# Nanobody variants against a bacterial thioredoxin domain-containing protein

The target is a bacterial thioredoxin domain-containing protein: MSLEKLDTNTFEQLIYDEGKACLVMFSRKNCHVCQKVTPVLEELRLNYEESFGFYYVDVEEEKTLFQRFSLKGVPQILYFKDGEYKGKMAGDVEDDEVEQMIADVLED

The starting nanobody, numbered sequentially along its chain: EVQLVESGGGLVQPGRSLTLSCAASGFLSLFKMLGWYRQAPGKQRELVAAILDEDAFYADSVKGRFTISRDNAKNSIYLQMNSLRPEDTALYYCAALAKELFSLYWGQGTQVTVSS

Folding the sequences together gives this model.
Amino acid sequence: MSLEKLDTNTFEQLIYDEGKACLVMFSRKNCHVCQKVTPVLEELRLNYEESFGFYYVDVEEEKTLFQRFSLKGVPQILYFKDGEYKGKMAGDVEDDEVEQMIADVLED
Amino acid sequence: EVQLVESGGGLVQPGRSLTLSCAASGFLSLFKMLGWYRQAPGKQRELVAAILDEDAFYADSVKGRFTISRDNAKNSIYLQMNSLRPEDTALYYCAALAKELFSLYWGQGTQVTVSS
């Protein structure tokens, strides 16, 4: 099951209106590192269901959202809880790194 | 805490113009994005226009009719709405995205009603 795709409106609804505890991967289609990271996140997602959201944004489709966070390059994984930015990871990541950050975000 | 206060809404006839204003409680330079959103009854809130890094962006439905602008000295953002149509009827919100922590602030909204 693939990650749920967000556009600008659904991003704002989930992150700011609902305060969803989640991560959002900023990616593009022809991105070798994104293709490596995506299955890591897809597998981890199964362990969190309703407790932590896993989403992605296609930066070629959502350029203003990408610019909004001053991001340079992809993949970038941004973490949110209660409408607040909690941090990010860039580039190639491992499952234990992502799990640790999720734990940190949820404790915060 | 940043506060945003909209004004300038009202009832107007189709084809007329309105200018919406939004006063911010702090310097506009603190924000990465300044924008106007609208929500019609029973519809999702949608972005109408935004200033992001000095560039203006517009929804397709308002291009050529609406203009967003800012006045840094007055800490204010404006939406000039020309050639208004009944489908522009909505509650219009001013929004600002802070550079620090990317917090999103909203005004209370100002009603625009376009009707004969």
């Amino acid at each position: 099951m693939s990650l749920e795709k967000l556009d600008t409106n659904t991003f704002e609804q989930l992150i700011y209106d609902e305060g969803k505890a989640c991560l959002v991967m900023f990616s593009r289609k022809n991105c070798h590192v994104c293709q490596k990271v995506t299955p890591v996140l897809e597998e981890l997602r199964l362990n969190y269901e309703e407790s932590f959201g896993f989403y992605y944004v296609d930066v070629e489709e959502e350029k203003t959202l990408f610019q909004r966070f001053s991001l340079k390059g992809v993949p970038q994984i941004l973490y949110f809880k209660d409408g607040e930015y909690k941090g990010k990871m860039a580039g190639d990541v491992e499952d234990d790194e992502v799990e640790q950050m999720i734990a940190d975000v949820l404790e915060d | 805490e940043v506060q945003l206060v909209e004004s300038g809404g009202g009832l107007v006839q189709p084809g007329r113009s309105l200018t919406l204003s939004c006063a911010a409680s702090g310097f506009l330079s603190l924000f990465k994005m300044l924008g106007w959103y609208r929500q019609a009854p029973g519809k999702q809130r949608e972005l109408v226009a935004a200033i992001l890094d000095e560039d203006a962006f517009y929804a397709d439905s308002v291009k050529g009719r609406f203009t967003i602008s800012r006045d840094n000295a007055k800490n204010s953002i404006y939406l000039q709405m020309n050639s208004l149509r009944p489908e522009d009827t909505a509650l219009y919100y001013c929004a600002a995205l802070a550079k620090e922590l990317f917090s999103l602030y909203w005004g209370q909204g100002t009603q625009v009603t376009v009707s004969s």

All structures and binding outcomes here are computed predictions, not assay measurements.

## L97W/L104Y

Problem: What happens when two leucines in the binder's CDR3 become aromatic?

Solution: L97W/L104Y ranks far worse than the start, which remains the working design. L97 lies against target R68 and L104 against target Y16, but the variant has no reliable pose. The rings may be too bulky, though neither edit can be blamed alone.

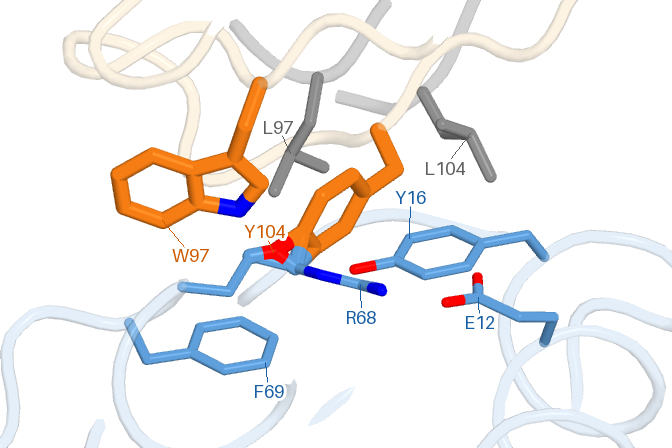
L97W/L104Y near target E12, Y16, R68 and F69, with old side chains gray, new ones orange and target residues blue. The close-ups each come from a single predicted structure, whose polar contacts are dashed; some don't hold up in repeat predictions, and the text doesn't count them.

## F57M

Problem: Can a flexible chain replace this CDR2 ring?

Solution: With F57M, predicted affinity decreases sharply, so F57 stays. The ring rests on target T64, whereas methionine yields no dependable model of the complex. A flat, rigid side chain may matter here.

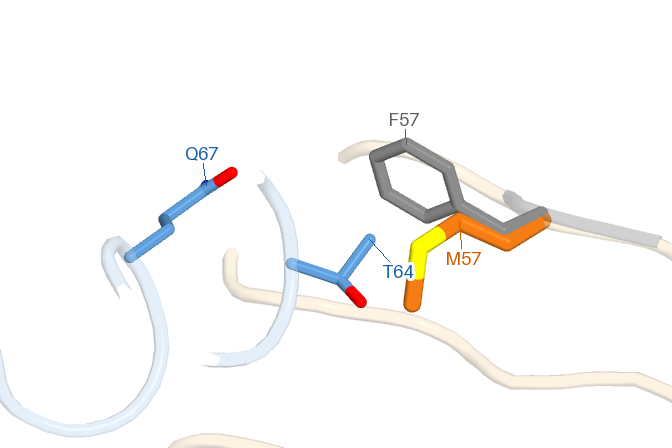
F57M, overlaid on the earlier pose, near target T64 and Q67.

## F102Y

Problem: What does a hydroxyl on this CDR3 ring do?

Solution: F102Y is predicted to be very damaging and is dropped. F102 packs against target F69 and Y85 and makes a backbone hydrogen bond to target Y16. The variant cannot be placed confidently, perhaps because this aromatic patch would bury the hydroxyl without a partner.

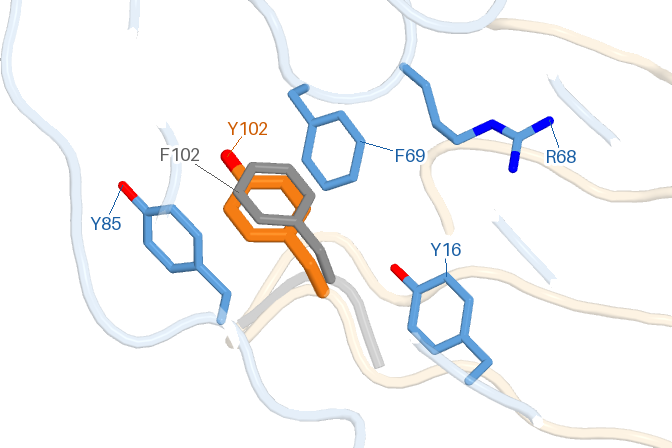
F102Y, overlaid on the earlier pose, near target Y16, R68, F69 and Y85.

## L52V

Problem: How does a shorter hydrophobic residue fare in CDR2?

Solution: Predicted affinity increases, and L52V enters the working design. Leucine touches target T64, Q67 and R68; valine gives up T64 but adds a backbone hydrogen bond to Q67. Binder D55 also bonds to Q67, while framework L47 meets target T8 and forms a backbone hydrogen bond to N9. The smaller residue may let the binder settle closer to these helices.

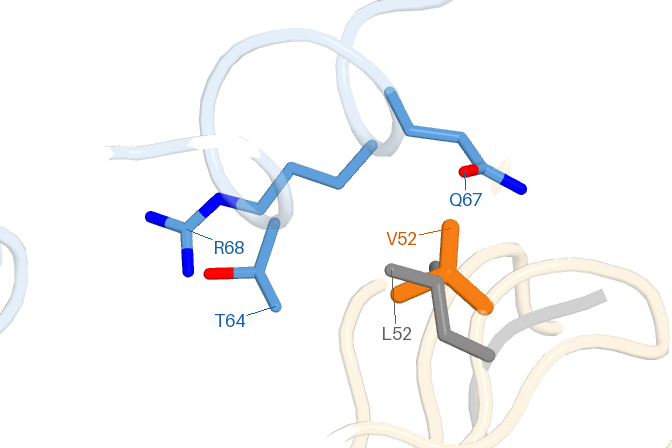
L52V beside target T64, Q67 and R68.

## L97I

Problem: Does moving the branch point of this CDR3 side chain matter?

Solution: L97I ranks worse, so leucine stays. Both isomers contact target R68, but binder V52 loses its contact with that arginine, suggesting that isoleucine shifts the local packing.

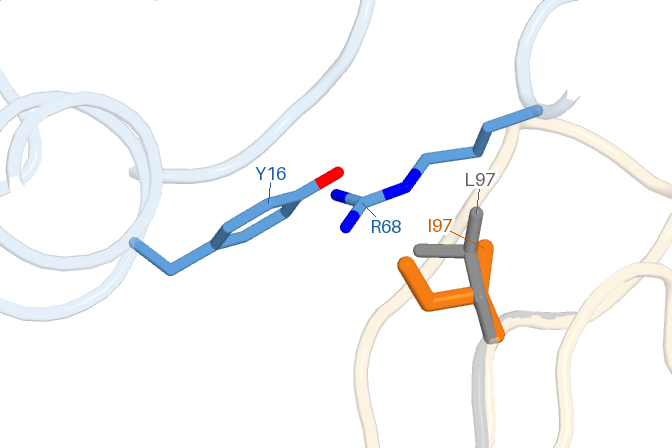
L97I beside target Y16 and R68.

## L97I/L101G

Problem: What if that isoleucine comes with a glycine farther along CDR3?

Solution: Predicted affinity for L97I/L101G is lower than for the working design, and neither edit is kept. I97 again touches target R68 while binder V52 loses it. Binder position 101 only grazes target Y85 before and after, so the contacts show no separate effect of glycine.

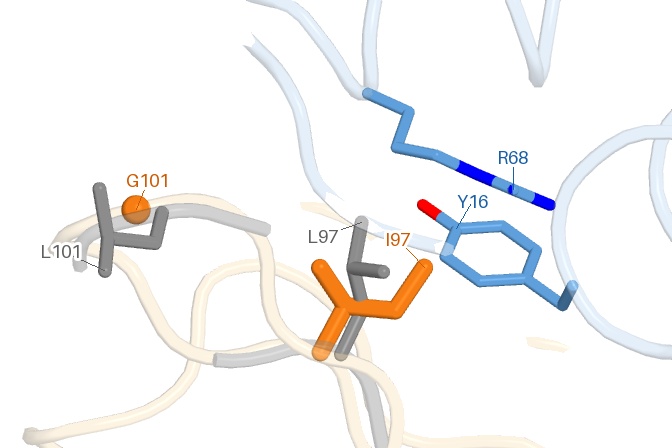
L97I/L101G with target Y16 and R68.

## F57Y

Problem: How does the CDR2 ring respond to an added hydroxyl?

Solution: F57Y is predicted to destabilize the complex and is set aside. F57 now leans on target Q67. Tyrosine hydrogen-bonds to that glutamine instead, while binder V52 loses its backbone bond to it, which may be a poor exchange.

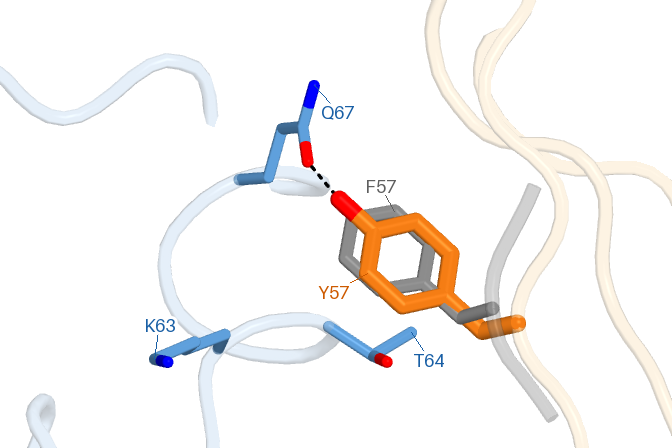
F57Y beside target K63, T64 and Q67.

## F102D

Problem: Can a small acid stand in for the CDR3 phenylalanine?

Solution: F102D ranks far worse, and F102 remains. The ring's packing against target F69 and Y85 gives way to an uncertain pose. Aspartate probably covers too little of this patch and is costly to strip of water.

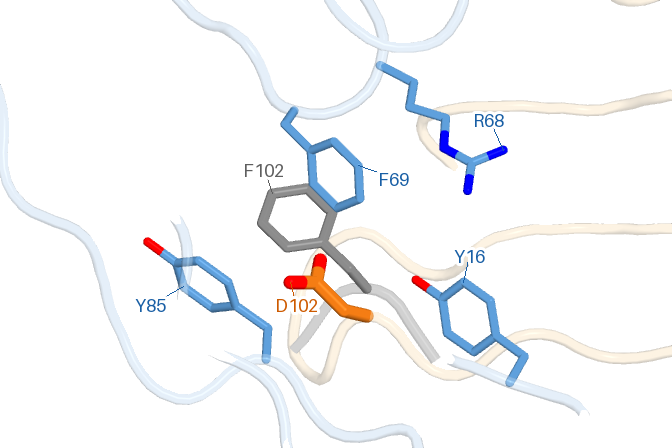
F102D, overlaid on the earlier pose, near target Y16, R68, F69 and Y85.

## M33E/L97V

Problem: What comes of pairing an acid in CDR1 with a smaller residue in CDR3?

Solution: M33E/L97V is predicted to stabilize the complex, and both edits are carried forward. Where M33 simply touches target R68, E33 forms a salt bridge with it, despite lying near the like charge of target E12. V97 keeps leucine's R68 contact. Binder F102 gains R68 as V52 loses it, and binder F57 reaches target K63. Charge pairing and a closer fit may both contribute, but this variant cannot separate them.

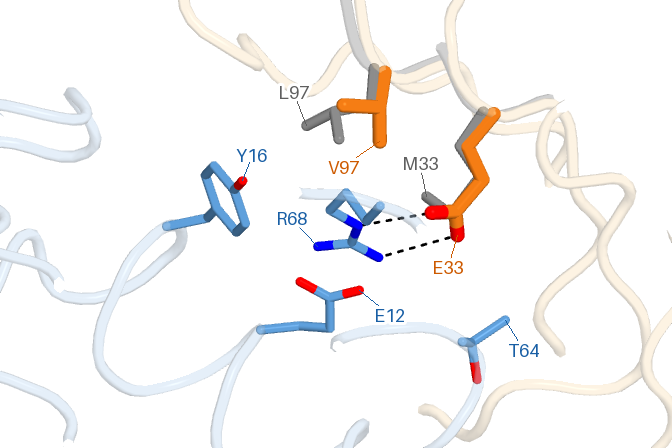
M33E/L97V among target E12, Y16, T64 and R68.

## K32T/F102M

Problem: How do threonine in CDR1 and methionine in CDR3 fare together?

Solution: Predicted affinity is much lower with K32T/F102M, so both are discarded. K32 lies along target R68 and hydrogen-bonds to S70, whereas threonine only brushes R68. Binder D53 also loses its bond to target Q67. M102 retains the phenylalanine's partners, so the visible losses point toward position 32 without isolating it.

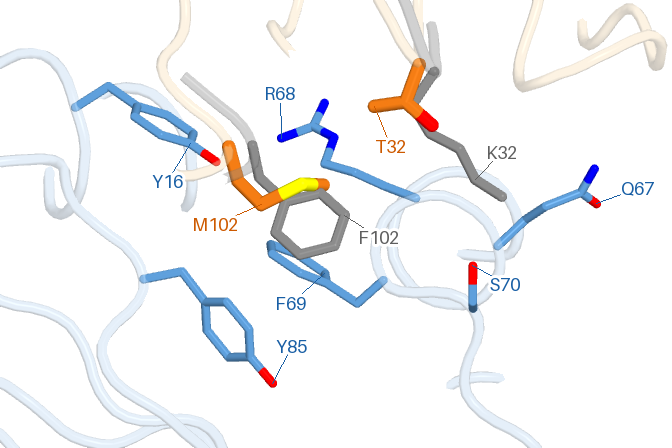
K32T/F102M with target Y16, Q67, R68, F69, S70 and Y85.

## F57Y with E33 and V97 present

Problem: What does tyrosine at binder position 57 do in this background?

Solution: F57Y is now predicted to be tolerated, ranking about the same, and the working design keeps F57. Tyrosine holds on to target T64 and Q67, loses K63 and adds a hydrogen bond to Q67. Binder V52 keeps its backbone bond this time, which may explain the milder result.

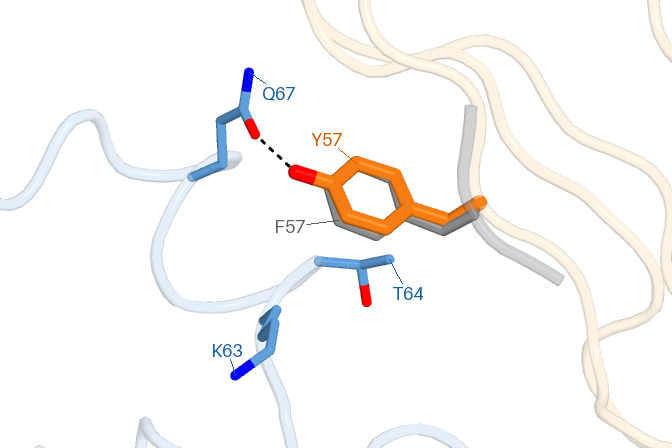
F57Y near target K63, T64 and Q67.

## S103R

Problem: What follows when a CDR3 serine becomes long and positively charged?

Solution: S103R is predicted to be advantageous and joins the working design. Serine has no lasting partner, but arginine lies against target E84 and forms a salt bridge with it. Binder L101 gains a backbone-to-backbone hydrogen bond with target Y85, and binder W106 bonds to target D17. The charge pair plausibly anchors the loop to the target's strand.

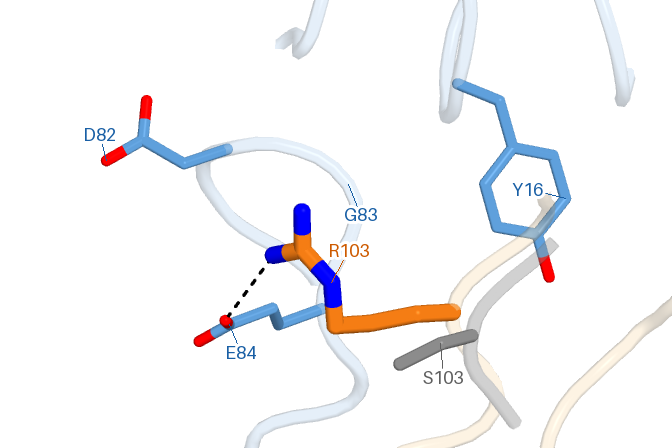
S103R with target Y16, D82, G83 and E84.

## V97L

Problem: What if binder position 97 returns to leucine?

Solution: Predicted affinity decreases greatly with V97L, so valine stays. Either residue touches target R68, but leucine costs binder F102 its packing with R68, R103 its packing with target E84, and W106 its bond to target D17. Valine itself therefore matters in this background, probably because extra bulk displaces CDR3.

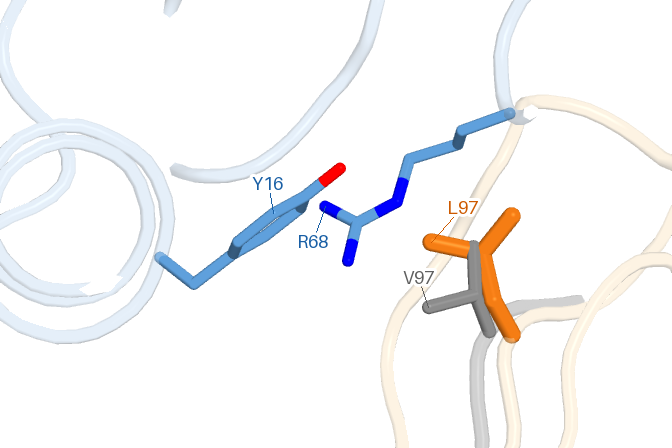
V97L beside target Y16 and R68.

## F102P/R103K

Problem: How does CDR3 take a proline next to a different basic residue?

Solution: F102P/R103K ranks far worse and is not kept. Proline touches only target F69 and loses the backbone bond to Y16, possibly because it has no amide hydrogen. Lysine does not maintain arginine's salt bridge with target E84. The bonds from binder L101 to target Y85 and binder W106 to target D17 also vanish, and either edit could be responsible.

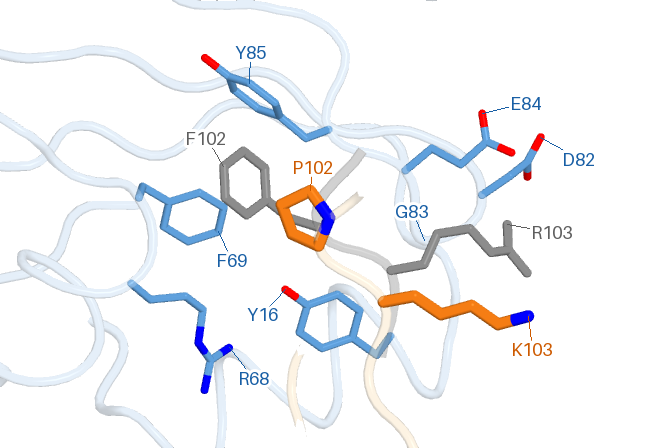
F102P/R103K with target Y16, R68, F69, E84 and Y85.

## L104M

Problem: Does an unbranched chain suit this CDR3 position?

Solution: Predicted affinity is higher with L104M, which becomes part of the working design. Both residues rest on target Y16, and binder W106 loses its bond to target D17, so the contacts do not explain the gain. Flexible methionine may simply fit the ring more comfortably.

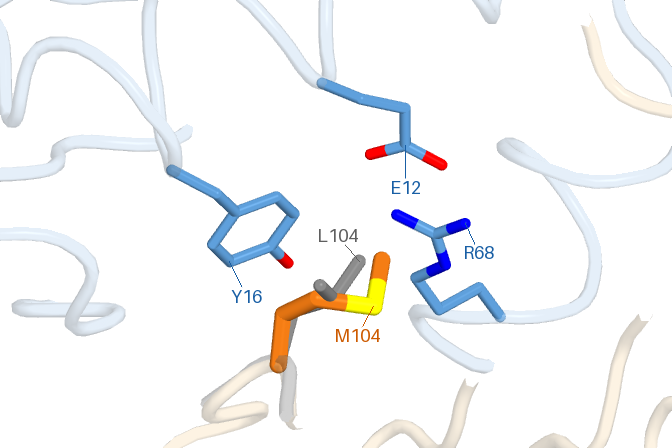
L104M beside target E12, Y16 and R68.

## M104F

Problem: What does an aromatic ring do at the same position?

Solution: M104F is predicted to destabilize the complex strongly, so methionine stays. Phenylalanine reaches target E12 as well as Y16, but binder L101 and R103 stop packing against target E84, and L101 loses its backbone bond with target Y85. The rigid ring may pry CDR3 away from the strand.

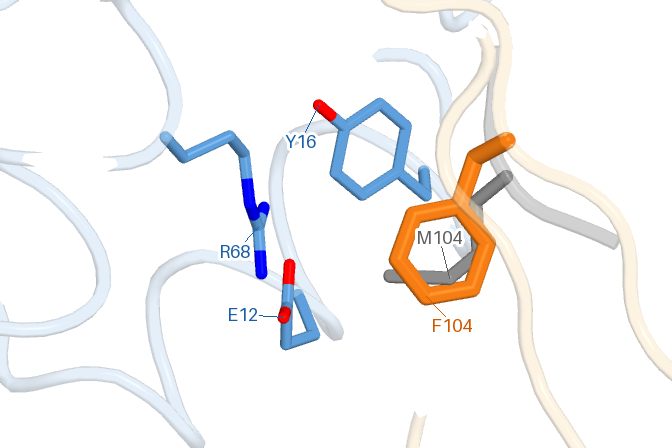
M104F beside target E12, Y16 and R68.

## V52Y/R103W

Problem: What is the effect of large aromatics in both CDR2 and CDR3?

Solution: V52Y/R103W ranks far worse, leaving the working design unchanged. V52 engages target Q67 and R103 pairs with target E84, but no trustworthy pose emerges for their replacements. Crowding at 52, loss of charge at 103, or both could account for this.

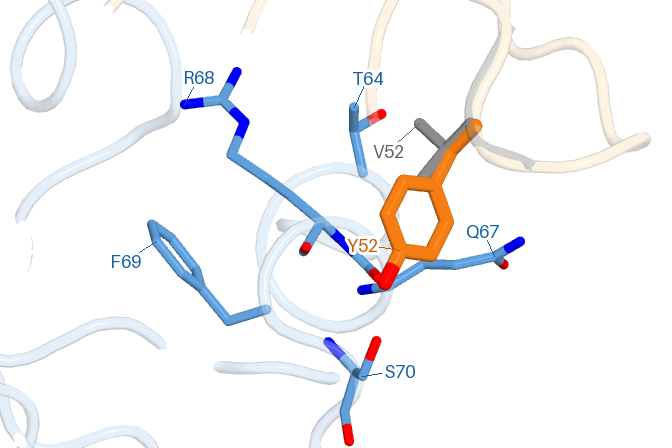
V52Y, overlaid on the earlier pose, near target T64, Q67, R68, F69 and S70.

## F102L

Problem: Can an aliphatic side chain serve at binder position 102?

Solution: Predicted affinity decreases with F102L, and phenylalanine is retained. Leucine still meets target F69 and Y85 but loses R68 and the backbone bond to Y16, while binder L101 slips off target E84. Leucine seems to fill only part of the ring's space.

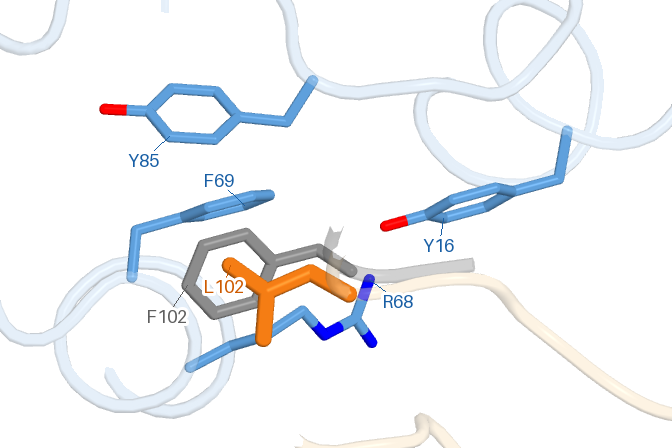
F102L among target Y16, R68, F69 and Y85.

## L101G

Problem: What happens when this CDR3 side chain is removed on its own?

Solution: L101G leaves predicted affinity essentially unchanged, and the working design keeps leucine. Glycine only skims target Y85, losing the backbone bond there, and neither it nor binder R103 packs against target E84. These losses do not explain the even result; those contacts may contribute little.

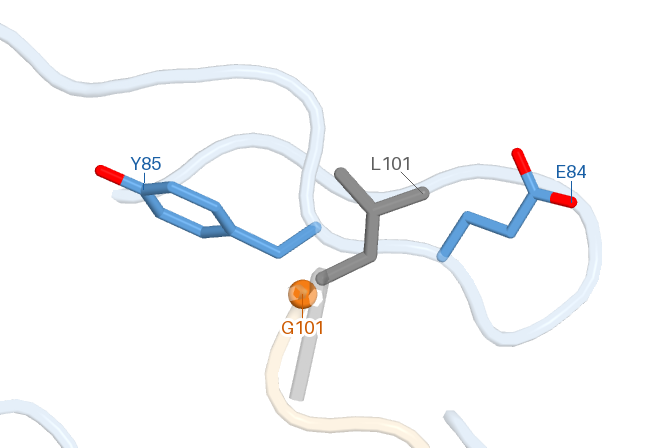
L101G beside target E84 and Y85.

## M33E/L52V/L97V/S103R/L104M

The best design overall carries these edits, has a confidently modelled interface and ranks far better than the start: EVQLVESGGGLVQPGRSLTLSCAASGFLSLFKELGWYRQAPGKQRELVAAIVDEDAFYADSVKGRFTISRDNAKNSIYLQMNSLRPEDTALYYCAAVAKELFRMYWGQGTQVTVSS

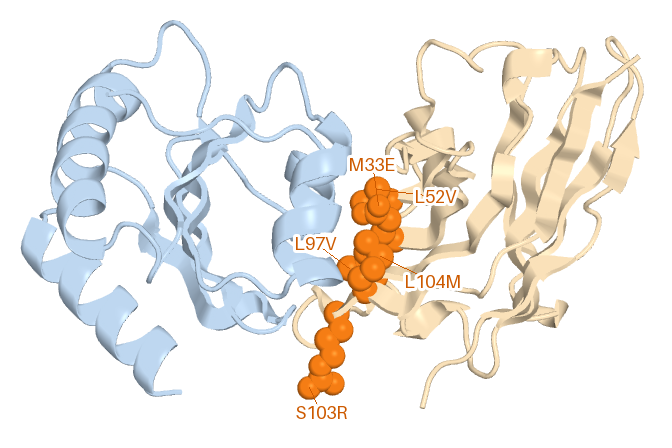
The final complex, with the target pale blue, the binder pale orange and side chains that differ from the start as orange spheres.

## What this target wants from a binder

The predictions favor a binder that surrounds target Q67 and R68 without crowding them. That means compact valines at binder positions 52 and 97, a ring at 57, and hydrogen bonds from D53 and D55 to Q67. Binder K32 and E33 also engage R68, though neither is tested alone. Framework Y37, R45 and L47 add contacts with target E12, D17 and T8, respectively.

In CDR3, the predictions favor phenylalanine at 102 against target F69 and Y85, arginine at 103 opposite target E84, and methionine at 104 on target Y16. Position 101 can do without its side chain.

They disfavor methionine at binder position 57, leucine or isoleucine at 97, tyrosine, aspartate or leucine at 102, and phenylalanine at 104. An edit that keeps or adds a local contact can still lower predicted affinity when its neighbors lose theirs.